Target, the protein component of ribonuclease P from Psychroflexus: MLKPLFTYQNKEKLKSRKIIKYIFEEGKSIKTYPLLIRYVESELEYQQVGVSVSKRNFKKAVDRNRIKRQLREAYRLHKSQILDKNKSYSVMILYIGKTHLESEKIHKVMHTLLNDIK

Starting design, an 88-residue minibinder: GEEEIVELAEKMSAIIQKILDENPSDELLEALFEQMAQNLESFAREKGFDLDIKLDLLQDDDGNYYILVEINDENNYIFKIFKKGSDQ

Predicted starting complex, target first:
């Protein structure tokens, strides 16, 4: 059976404790409310992304999961901004907003932030 | 000043990690985080630091927690709290 050429691969999910620790200790931050992105340049041949949502601002798991889905969708639609930089990055996207936003606004903020990654 | 706040936040985050390694509980983490926030604010006030300190607790898809400390809406510091491994 041939593997589908365009299936999502788990390797793009940011999972390693070591890489996550490195991002927070040595990485750079960029912020446009309600998003904060922390990132490092990576030696991998592909991008990695993790998403996290304020538990203090959103007590219910259903609300946090909704926001996480919005963040992943926005990242996938706008990740070309990173690809144009000819580098690989490991990225943690943090939602620090106190309220839900429409997906359109999240997409605009994501586009701006991913374009600002250096 | 800010350096003392960051150093204290780092130490408190490490203590929280150790406590949660032995007693993993979302409710315990949230309580410890709120006490951390109060302690940092009290420390800054007692020392006379004129700093705007904001803390947040975030969670990712794998259940790892992150303590965000923002100082004067400019500098941000993030301390990780890893979830208890599945082998416990």
């Amino acid at each position: 059976m041939l593997k589908p050429l365009f299936t999502y691969q788990n390797k793009e999910k940011l999972k390693s404790r070591k890489i996550i620790k490195y991002i927070f200790e040595e990485g750079k931050s960029i912020k446009t409310y309600p998003l904060l992105i922390r990132y490092v340049e990576s030696e991998l041949e592909y991008q990695q992304v993790g998403v996290s949502v304020s538990k203090r601002n959103f007590k219910k798991a259903v609300d946090r999961n909704r926001i996480k889905r919005q963040l992943r969708e926005a990242y996938r639609l706008h990740k070309s901004q990173i690809l144009d930089k000819n580098k690989s990055y490991s990225v943690m996207i943090l939602y620090i907003g106190k309220t839900h936003l429409e997906s359109e606004k999240i997409h605009k903020v994501m586009h701006t932030l991913l374009n600002d990654i250096k | 000043g800010e350096e003392e706040i960051v150093e204290l936040a780092e130490k408190m985050s490490a203590i929280i990690q150790k406590i949660l390694d032995e007693n993993p509980s979302d409710e315990l983490l949230e309580a410890l985080f709120e006490q951390m926030a109060q302690n940092l604010e009290s420390f800054a006030r007692e020392k006379g630091f004129d700093l705007d300190i904001k803390l947040d607790l975030l969670q990712d898809d794998d259940g790892n927690y992150y303590i965000l400390v923002e100082i004067n809406d400019e500098n941000n510091y993030i301390f990780k709290i890893f979830k208890k491994g599945s082998d416990q």

The site centres on a target strand running from Val51 to Ser54 and the loop after it, which carries Lys55 and Arg56. The binder's first strand pairs with this stretch, backbone to backbone. Nearby, the target presents a basic helix with Arg64, Lys68 and Arg72, and a hydrophobic surface that includes Ile20, Phe24, Leu36 and Leu94.

Nothing here is measured; every structure and every effect on binding is a prediction. Each step mutates the reference, meaning the best design so far, and is compared with it.

Step 1 changes aspartate 56 to serine. Predicted engagement of the target wanes sharply, and the starting design stays the reference. Binder Asp56, on the first strand, hydrogen bonds to target Ser54. The serine variant cannot be placed reliably on the target, so its contacts are unknown. A shorter, neutral side chain may be a poor substitute for a carboxylate beside this basic loop.

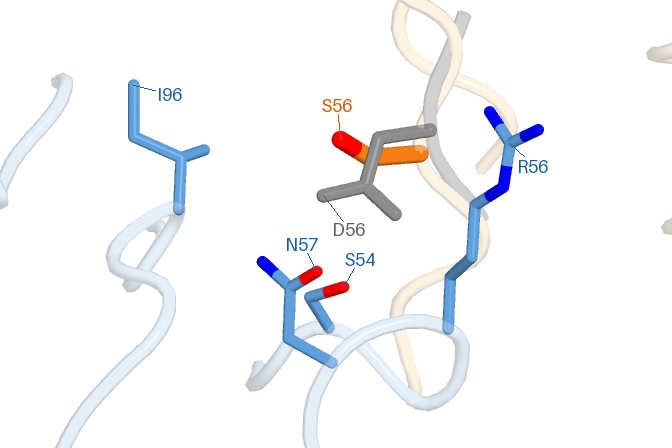
Aspartate 56 to serine, with the old side chain in gray, the new one in orange, and target Ser54, Arg56, Asn57 and Ile96 in blue. Only one of the repeated predictions is pictured each time, with dashes for its possible hydrogen bonds; the description keeps to bonds found in a majority of the models.

Step 2 changes phenylalanine 33 to isoleucine. With this mutation in place, predicted binding stays about level, and the reference keeps Phe33. Either side chain rests against target Arg56 from the binder's second helix, so the contact does not seem to need a ring. Nearby, binder Glu30 moves its salt bridge from target Lys55 to Lys59.

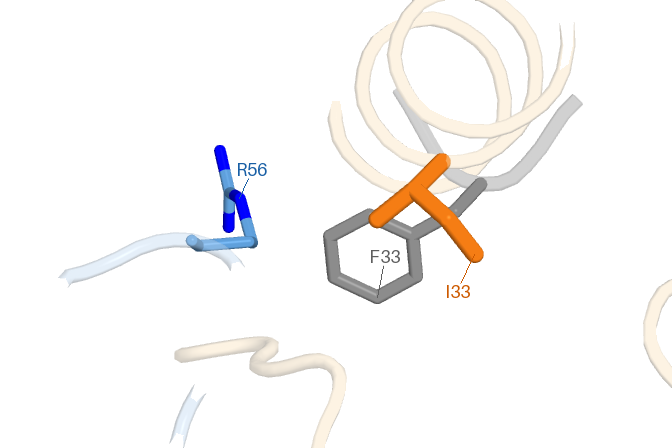
Phenylalanine 33 to isoleucine, beside target Arg56.

Step 3, leucine 58 to isoleucine: a worse binder by prediction, and not kept. Binder Leu58 sits on the pairing strand and lies across target Ser52, Val53, Ser54 and Leu94. The variant has no dependable bound model. Isoleucine matches leucine in size but branches next to the backbone, which suggests that shape matters here as well as hydrophobicity.

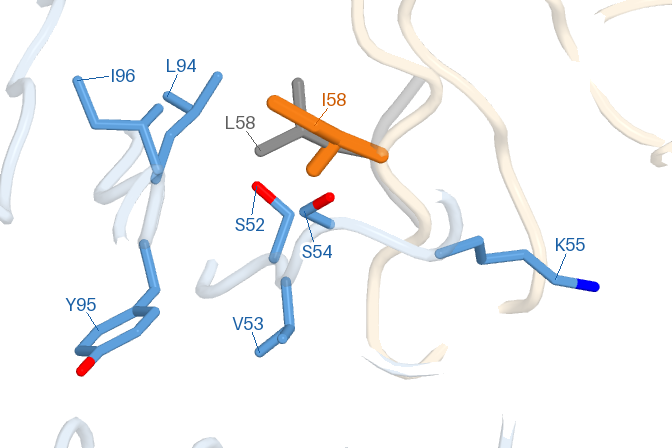
Leucine 58 to isoleucine, with target Ser52 through Lys55 and Leu94 through Ile96.

Step 4 changes leucine 58 to valine. Modelled engagement weakens, and Leu58 stays. The placement of this variant is too uncertain for contacts to be read. Valine shares isoleucine's early branch and is shorter, so it plausibly covers less of the surface between the paired target strand and target Leu94.

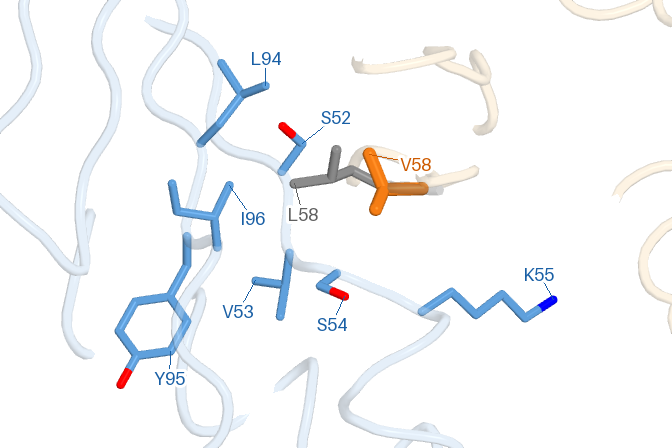
Leucine 58 to valine, laid onto the reference pose near target Ser52, Val53, Ser54 and Leu94.

Step 5 changes glutamine 59 to glutamate. With glutamate in place, predicted binding rises greatly, and the variant becomes the reference. This first-strand position keeps its backbone hydrogen bond to target Val53, while the side chain exchanges a hydrogen bond to target Arg64 for salt bridges to Arg64 and Lys68. A negative charge facing the basic helix is a likely source of the gain in this background. Other contacts shift too: binder Asn76 reaches target Arg38, and binder Tyr66 leaves target Ile20.

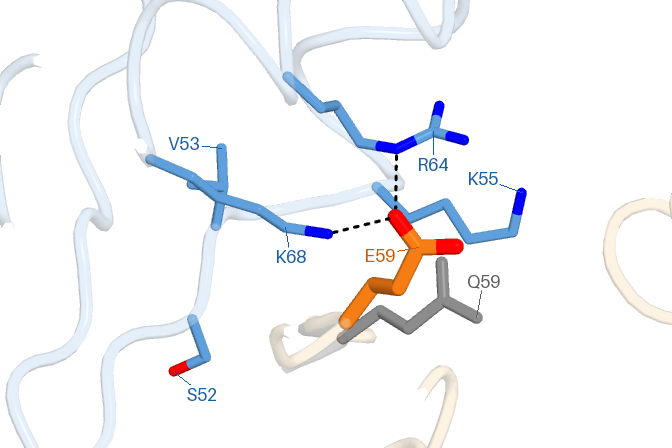
Glutamine 59 to glutamate, with target Val53, Arg64 and Lys68 among the residues drawn.

Step 6, lysine 83 to phenylalanine: a far worse binder in the computation, so the reference holds. Binder Lys83 lies in a loop near the end of the chain and makes no consistent contact with the target. The variant yields no trustworthy arrangement of the complex, and the contacts do not explain the loss.

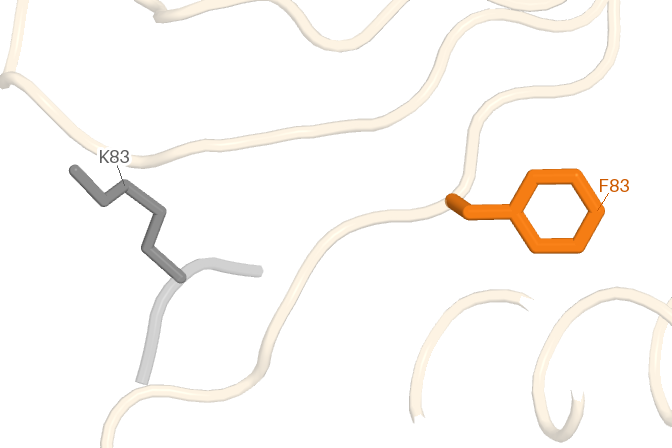
Lysine 83 to phenylalanine, laid onto the reference pose, with no target residue close enough to draw.

Step 7 combines glutamate 30 to aspartate, lysine 80 to proline and lysine 83 to phenylalanine. Predicted engagement intensifies, and all three pass into the new reference. On the second helix, binder Glu30 pairs with target Lys55, whereas Asp30 forms salt bridges to target Arg56 and Lys59. On the third strand, binder Lys80 touches target Ile20 and Phe24; Pro80 keeps only Phe24, while binder Tyr66 regains Ile20. Binder Phe83 hydrogen bonds through its backbone to target Arg17.

No single mutation can take the credit. Phe83 alone is strongly unfavorable in step 6, so its effect appears to depend on the residues that accompany it.

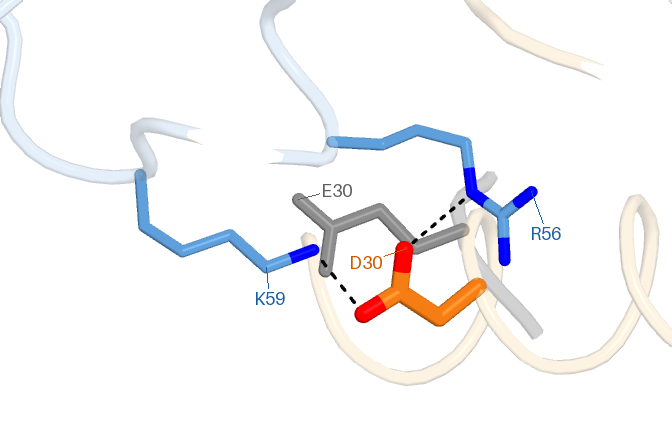
Glutamate 30 to aspartate beside target Arg56 and Lys59, with the old binder laid onto the new pose.

Step 8 combines leucine 68 to phenylalanine, proline 80 to valine and aspartate 87 to valine. With these in place, computed binding falls, and none is kept. On the second strand, binder Leu68 meets target Leu36, whereas Phe68 meets target Phe24 and Leu94. Binder Val80 retains target Phe24 and adds Lys21, and binder position 87 has no lasting contact either way. Binder Leu58 loses target Val53, and binder Tyr66 loses target Ile20. The new packing may disturb the old, though the three effects cannot be separated.

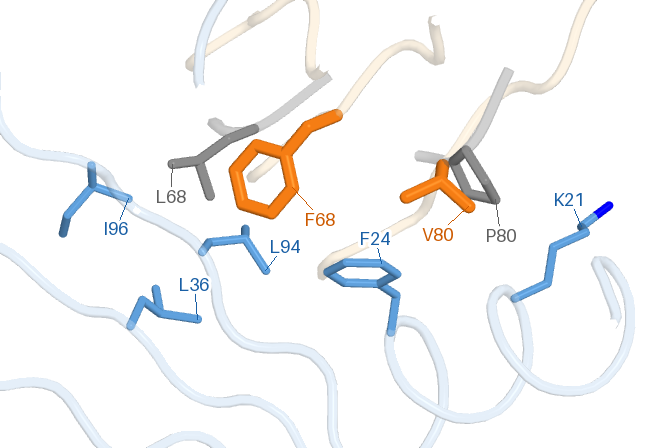
Proline 80 to valine and leucine 68 to phenylalanine, with target Lys21, Phe24, Leu36, Leu94 and Ile96.

Step 9, isoleucine 78 to leucine: a weaker predicted binder, which is set aside. From the third strand, binder Ile78 contacts target Phe24, Arg38 and Leu94. Leucine keeps Phe24 and Arg38 but misses Leu94, and binder Asn76 loses its hydrogen bonding to target Arg38. The preference is the reverse of that at position 58, suggesting that each patch has its own best-fitting branch pattern.

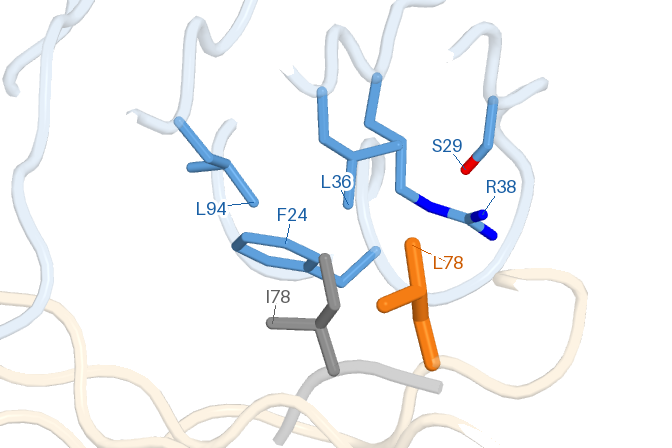
Isoleucine 78 to leucine, among target Phe24, Ser29, Leu36, Arg38 and Leu94.

Step 10 changes leucine 58 to alanine. Computed engagement drops steeply, and the reference is unchanged. Where leucine sits snugly on target Ser52, Val53, Ser54 and Leu94, the methyl group only grazes them. Binder Leu68 also loses target Leu36. Together with steps 3 and 4, this points to a need for both bulk and reach at position 58.

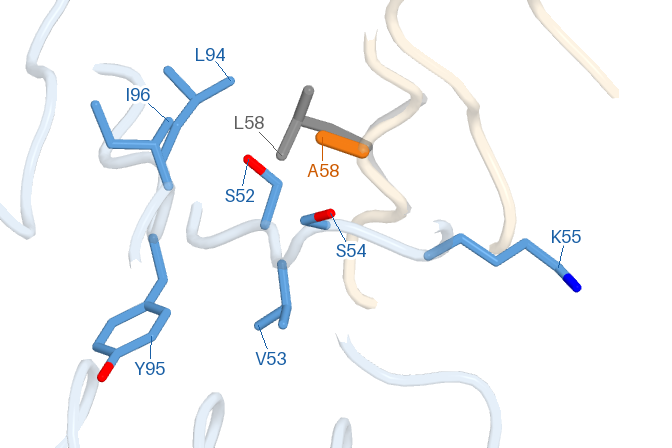
Leucine 58 to alanine, facing target Ser52 through Lys55 and Leu94 through Ile96.

Step 11 combines aspartate 30 to glutamate, glutamine 38 to glutamate and leucine 58 to phenylalanine. With all three in place, expected binding stays roughly level, and the reference stands. Binder Phe58 covers the same target residues as leucine and extends to Ile96. Binder Glu30 pairs with target Lys55 instead of Arg56 and Lys59, while binder position 38, on the same helix, has no regular partner before or after. An aromatic ring seems tolerable at 58, although opposing effects could be cancelling.

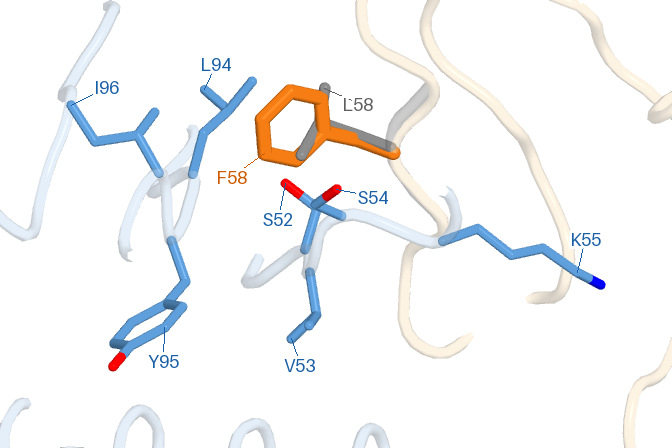
Leucine 58 to phenylalanine, near target Ser52, Val53, Ser54, Leu94 and Ile96.

Step 12, tyrosine 65 to glutamate: a poorer binder as modelled, and not carried forward. Binder Tyr65, on the second strand, leans against target Lys55, and glutamate replaces that packing with a salt bridge. Further off, binder Phe82 loses target Arg17 as Phe83 settles against it. An exposed ion pair competes with water, so it may be worth less than a ring lying along the lysine's hydrocarbon chain.

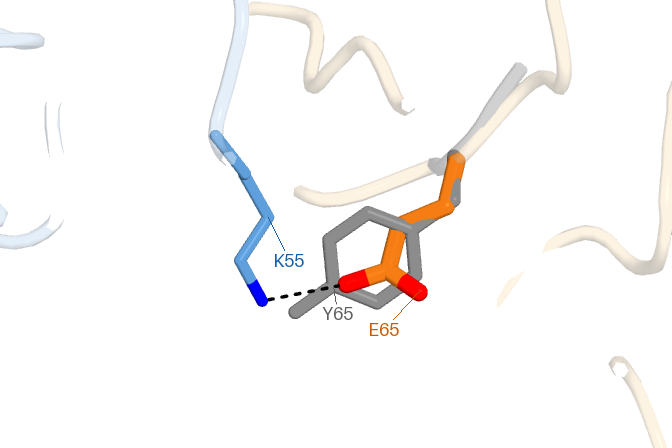
Tyrosine 65 to glutamate, beside target Lys55.

Step 13 combines glutamate 59 to alanine, asparagine 76 to tyrosine and phenylalanine 82 to isoleucine. Predicted engagement wanes greatly, and all three are dropped. Binder Ala59 keeps the backbone bond to target Val53 but gives up the salt bridges to Arg64 and Lys68. On the third strand, binder Tyr76 still touches target Leu36 but hydrogen bonds to Lys31 in place of Ser29 and Arg38. In the final loop, binder Ile82 loses the hold that Phe82 has on target Arg17 and Ile20. Any of these losses could contribute.

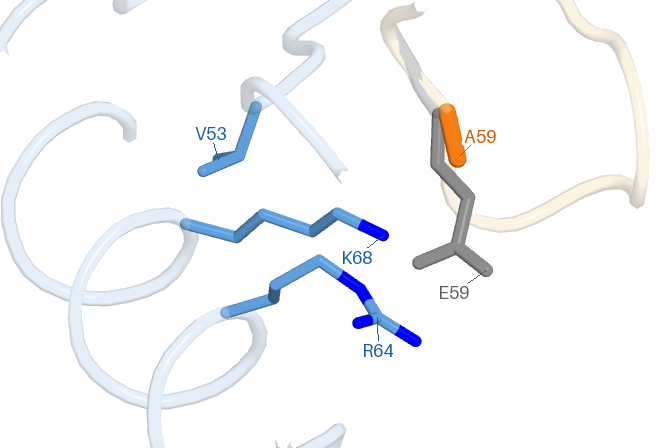
Glutamate 59 to alanine, with target Val53, Arg64 and Lys68.

Step 14 changes aspartate 60 to glutamine. With this mutation in place, modelled binding falls, and Asp60 stays. This first-strand position retains its backbone hydrogen bond to target Lys68, and glutamine adds one to the backbone of target Leu14. Meanwhile binder Asn76 loses its bond to target Ser29 and its backbone bond to Arg38. Those losses, or the removal of a negative charge near the basic helix, may outweigh the new bond.

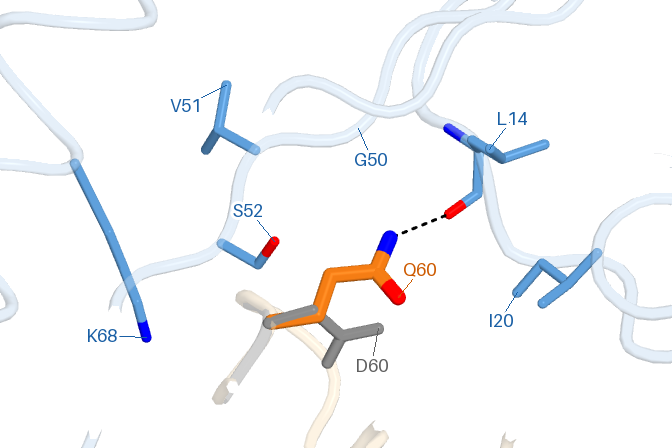
Aspartate 60 to glutamine, near target Leu14, Ile20, Ser52 and Lys68.

Step 15, glutamate 59 to glutamine: a better predicted binder, and the new reference. Binder Gln59 keeps the backbone pairing with target Val53 and meets both Arg64 and Lys68 through hydrogen bonds instead of salt bridges. Binder Leu57 gains a backbone bond with target Arg56, and binder Asp30 turns from target Arg56 and Lys59 to Lys55.

This undoes step 5, yet both moves are favorable. The two backgrounds differ at binder positions 30, 80 and 83, so the preferred charge at 59 appears to depend on them. The contacts do not settle why.

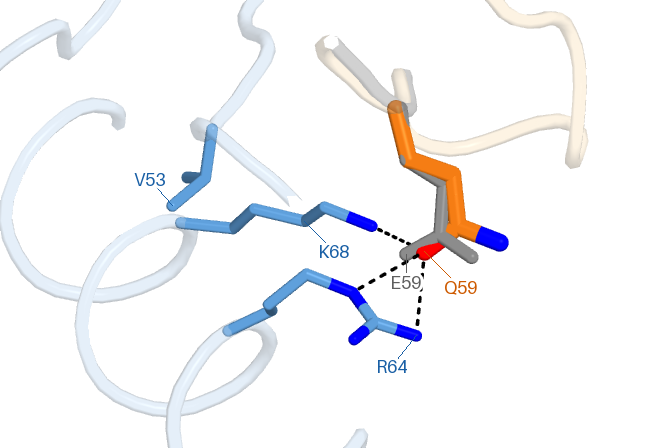
Glutamate 59 to glutamine, with target Val53, Arg64 and Lys68.

Step 16 combines leucine 58 to serine, aspartate 60 to serine and tyrosine 77 to phenylalanine. Expected engagement declines sharply, and the reference remains. In that reference, binder Leu58 covers the target strand and Leu94, binder Asp60 touches target Ser52 and Lys68, and binder Tyr77, on the third strand, has no stable target partner. No reliable bound structure emerges for the variant. A small polar residue at 58 is a plausible cause, given step 10, but this step does not isolate it.

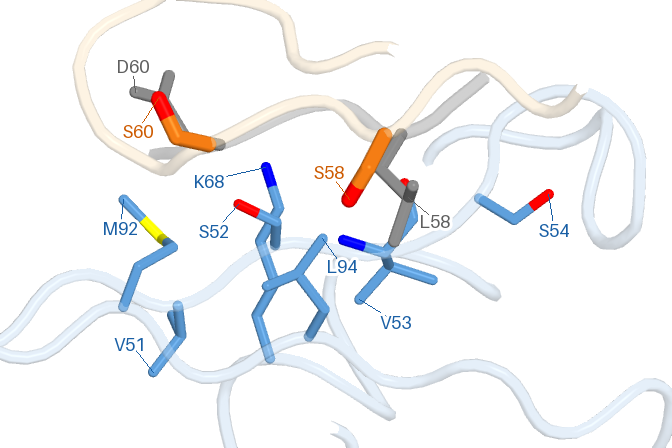
Leucine 58 to serine and aspartate 60 to serine, with target Val51 through Ser54, Lys68, Met92 and Leu94.

Step 17 changes aspartate 56 to threonine. With threonine in place, predicted binding falls, and Asp56 is retained. The hydrogen bond to target Ser54 disappears, and the flanking binder residues Leu55 and Leu57 lose their backbone bonds to target Arg56. Neither serine nor threonine stands in for aspartate, which suggests that the carboxylate helps seat this end of the strand.

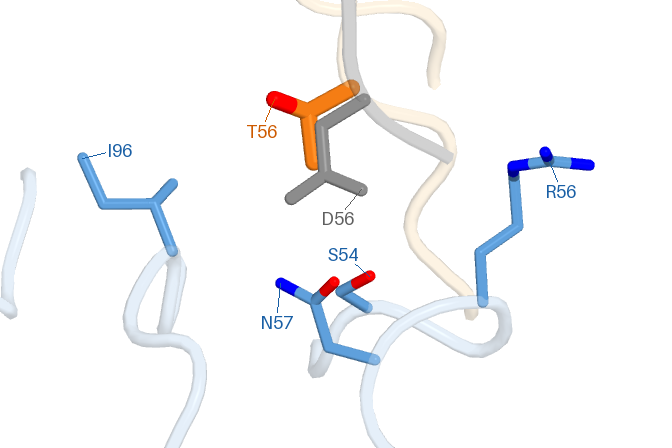
Aspartate 56 to threonine, with target Ser54, Arg56, Asn57 and Ile96.

The best design overall is the reference from step 15: GEEEIVELAEKMSAIIQKILDENPSDELLDALFEQMAQNLESFAREKGFDLDIKLDLLQDDDGNYYILVEINDENNYIFPIFFKGSDQ

It is predicted to bind far better than the starting design, and its interface is modelled with confidence. It differs from the start by glutamate 30 to aspartate, lysine 80 to proline and lysine 83 to phenylalanine, with position 59 back at glutamine.

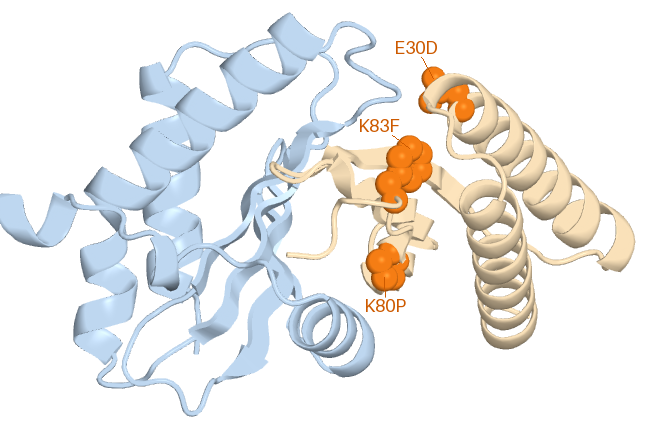
The whole final complex, with the target in pale blue, the binder in pale orange, and the side chains that differ from the start as orange spheres.

The predictions favor a binder whose first strand pairs with the target from Val53 to Arg56 and carries well-matched side chains. That means aspartate at binder position 56 for target Ser54, leucine at 58 to span the target strand and Leu94, and aspartate at 60. Binder position 59 suits a long polar residue that reaches target Arg64 and Lys68, with glutamine or glutamate preferred according to background.

Around that strand, the favored binder has Tyr65 against target Lys55, Ile78 on target Phe24 and Leu94, and acidic helix residues facing target Lys55 and Arg56. It also keeps Asn76 bonded to target Ser29 and Arg38, and Phe82 against target Arg17 and Ile20, though neither is varied alone. Binder Asp30, Pro80 and Phe83 are supported only as a set. There is some latitude for isoleucine at binder position 33, and possibly for phenylalanine at 58.

In the binder, the predictions disfavor small or early-branching side chains at 58, serine or threonine at 56, glutamine at 60, leucine at 78, and Phe83 introduced alone. They also disfavor trading the ring at 65 for glutamate: even on a site this basic, an added salt bridge need not repay the packing it replaces.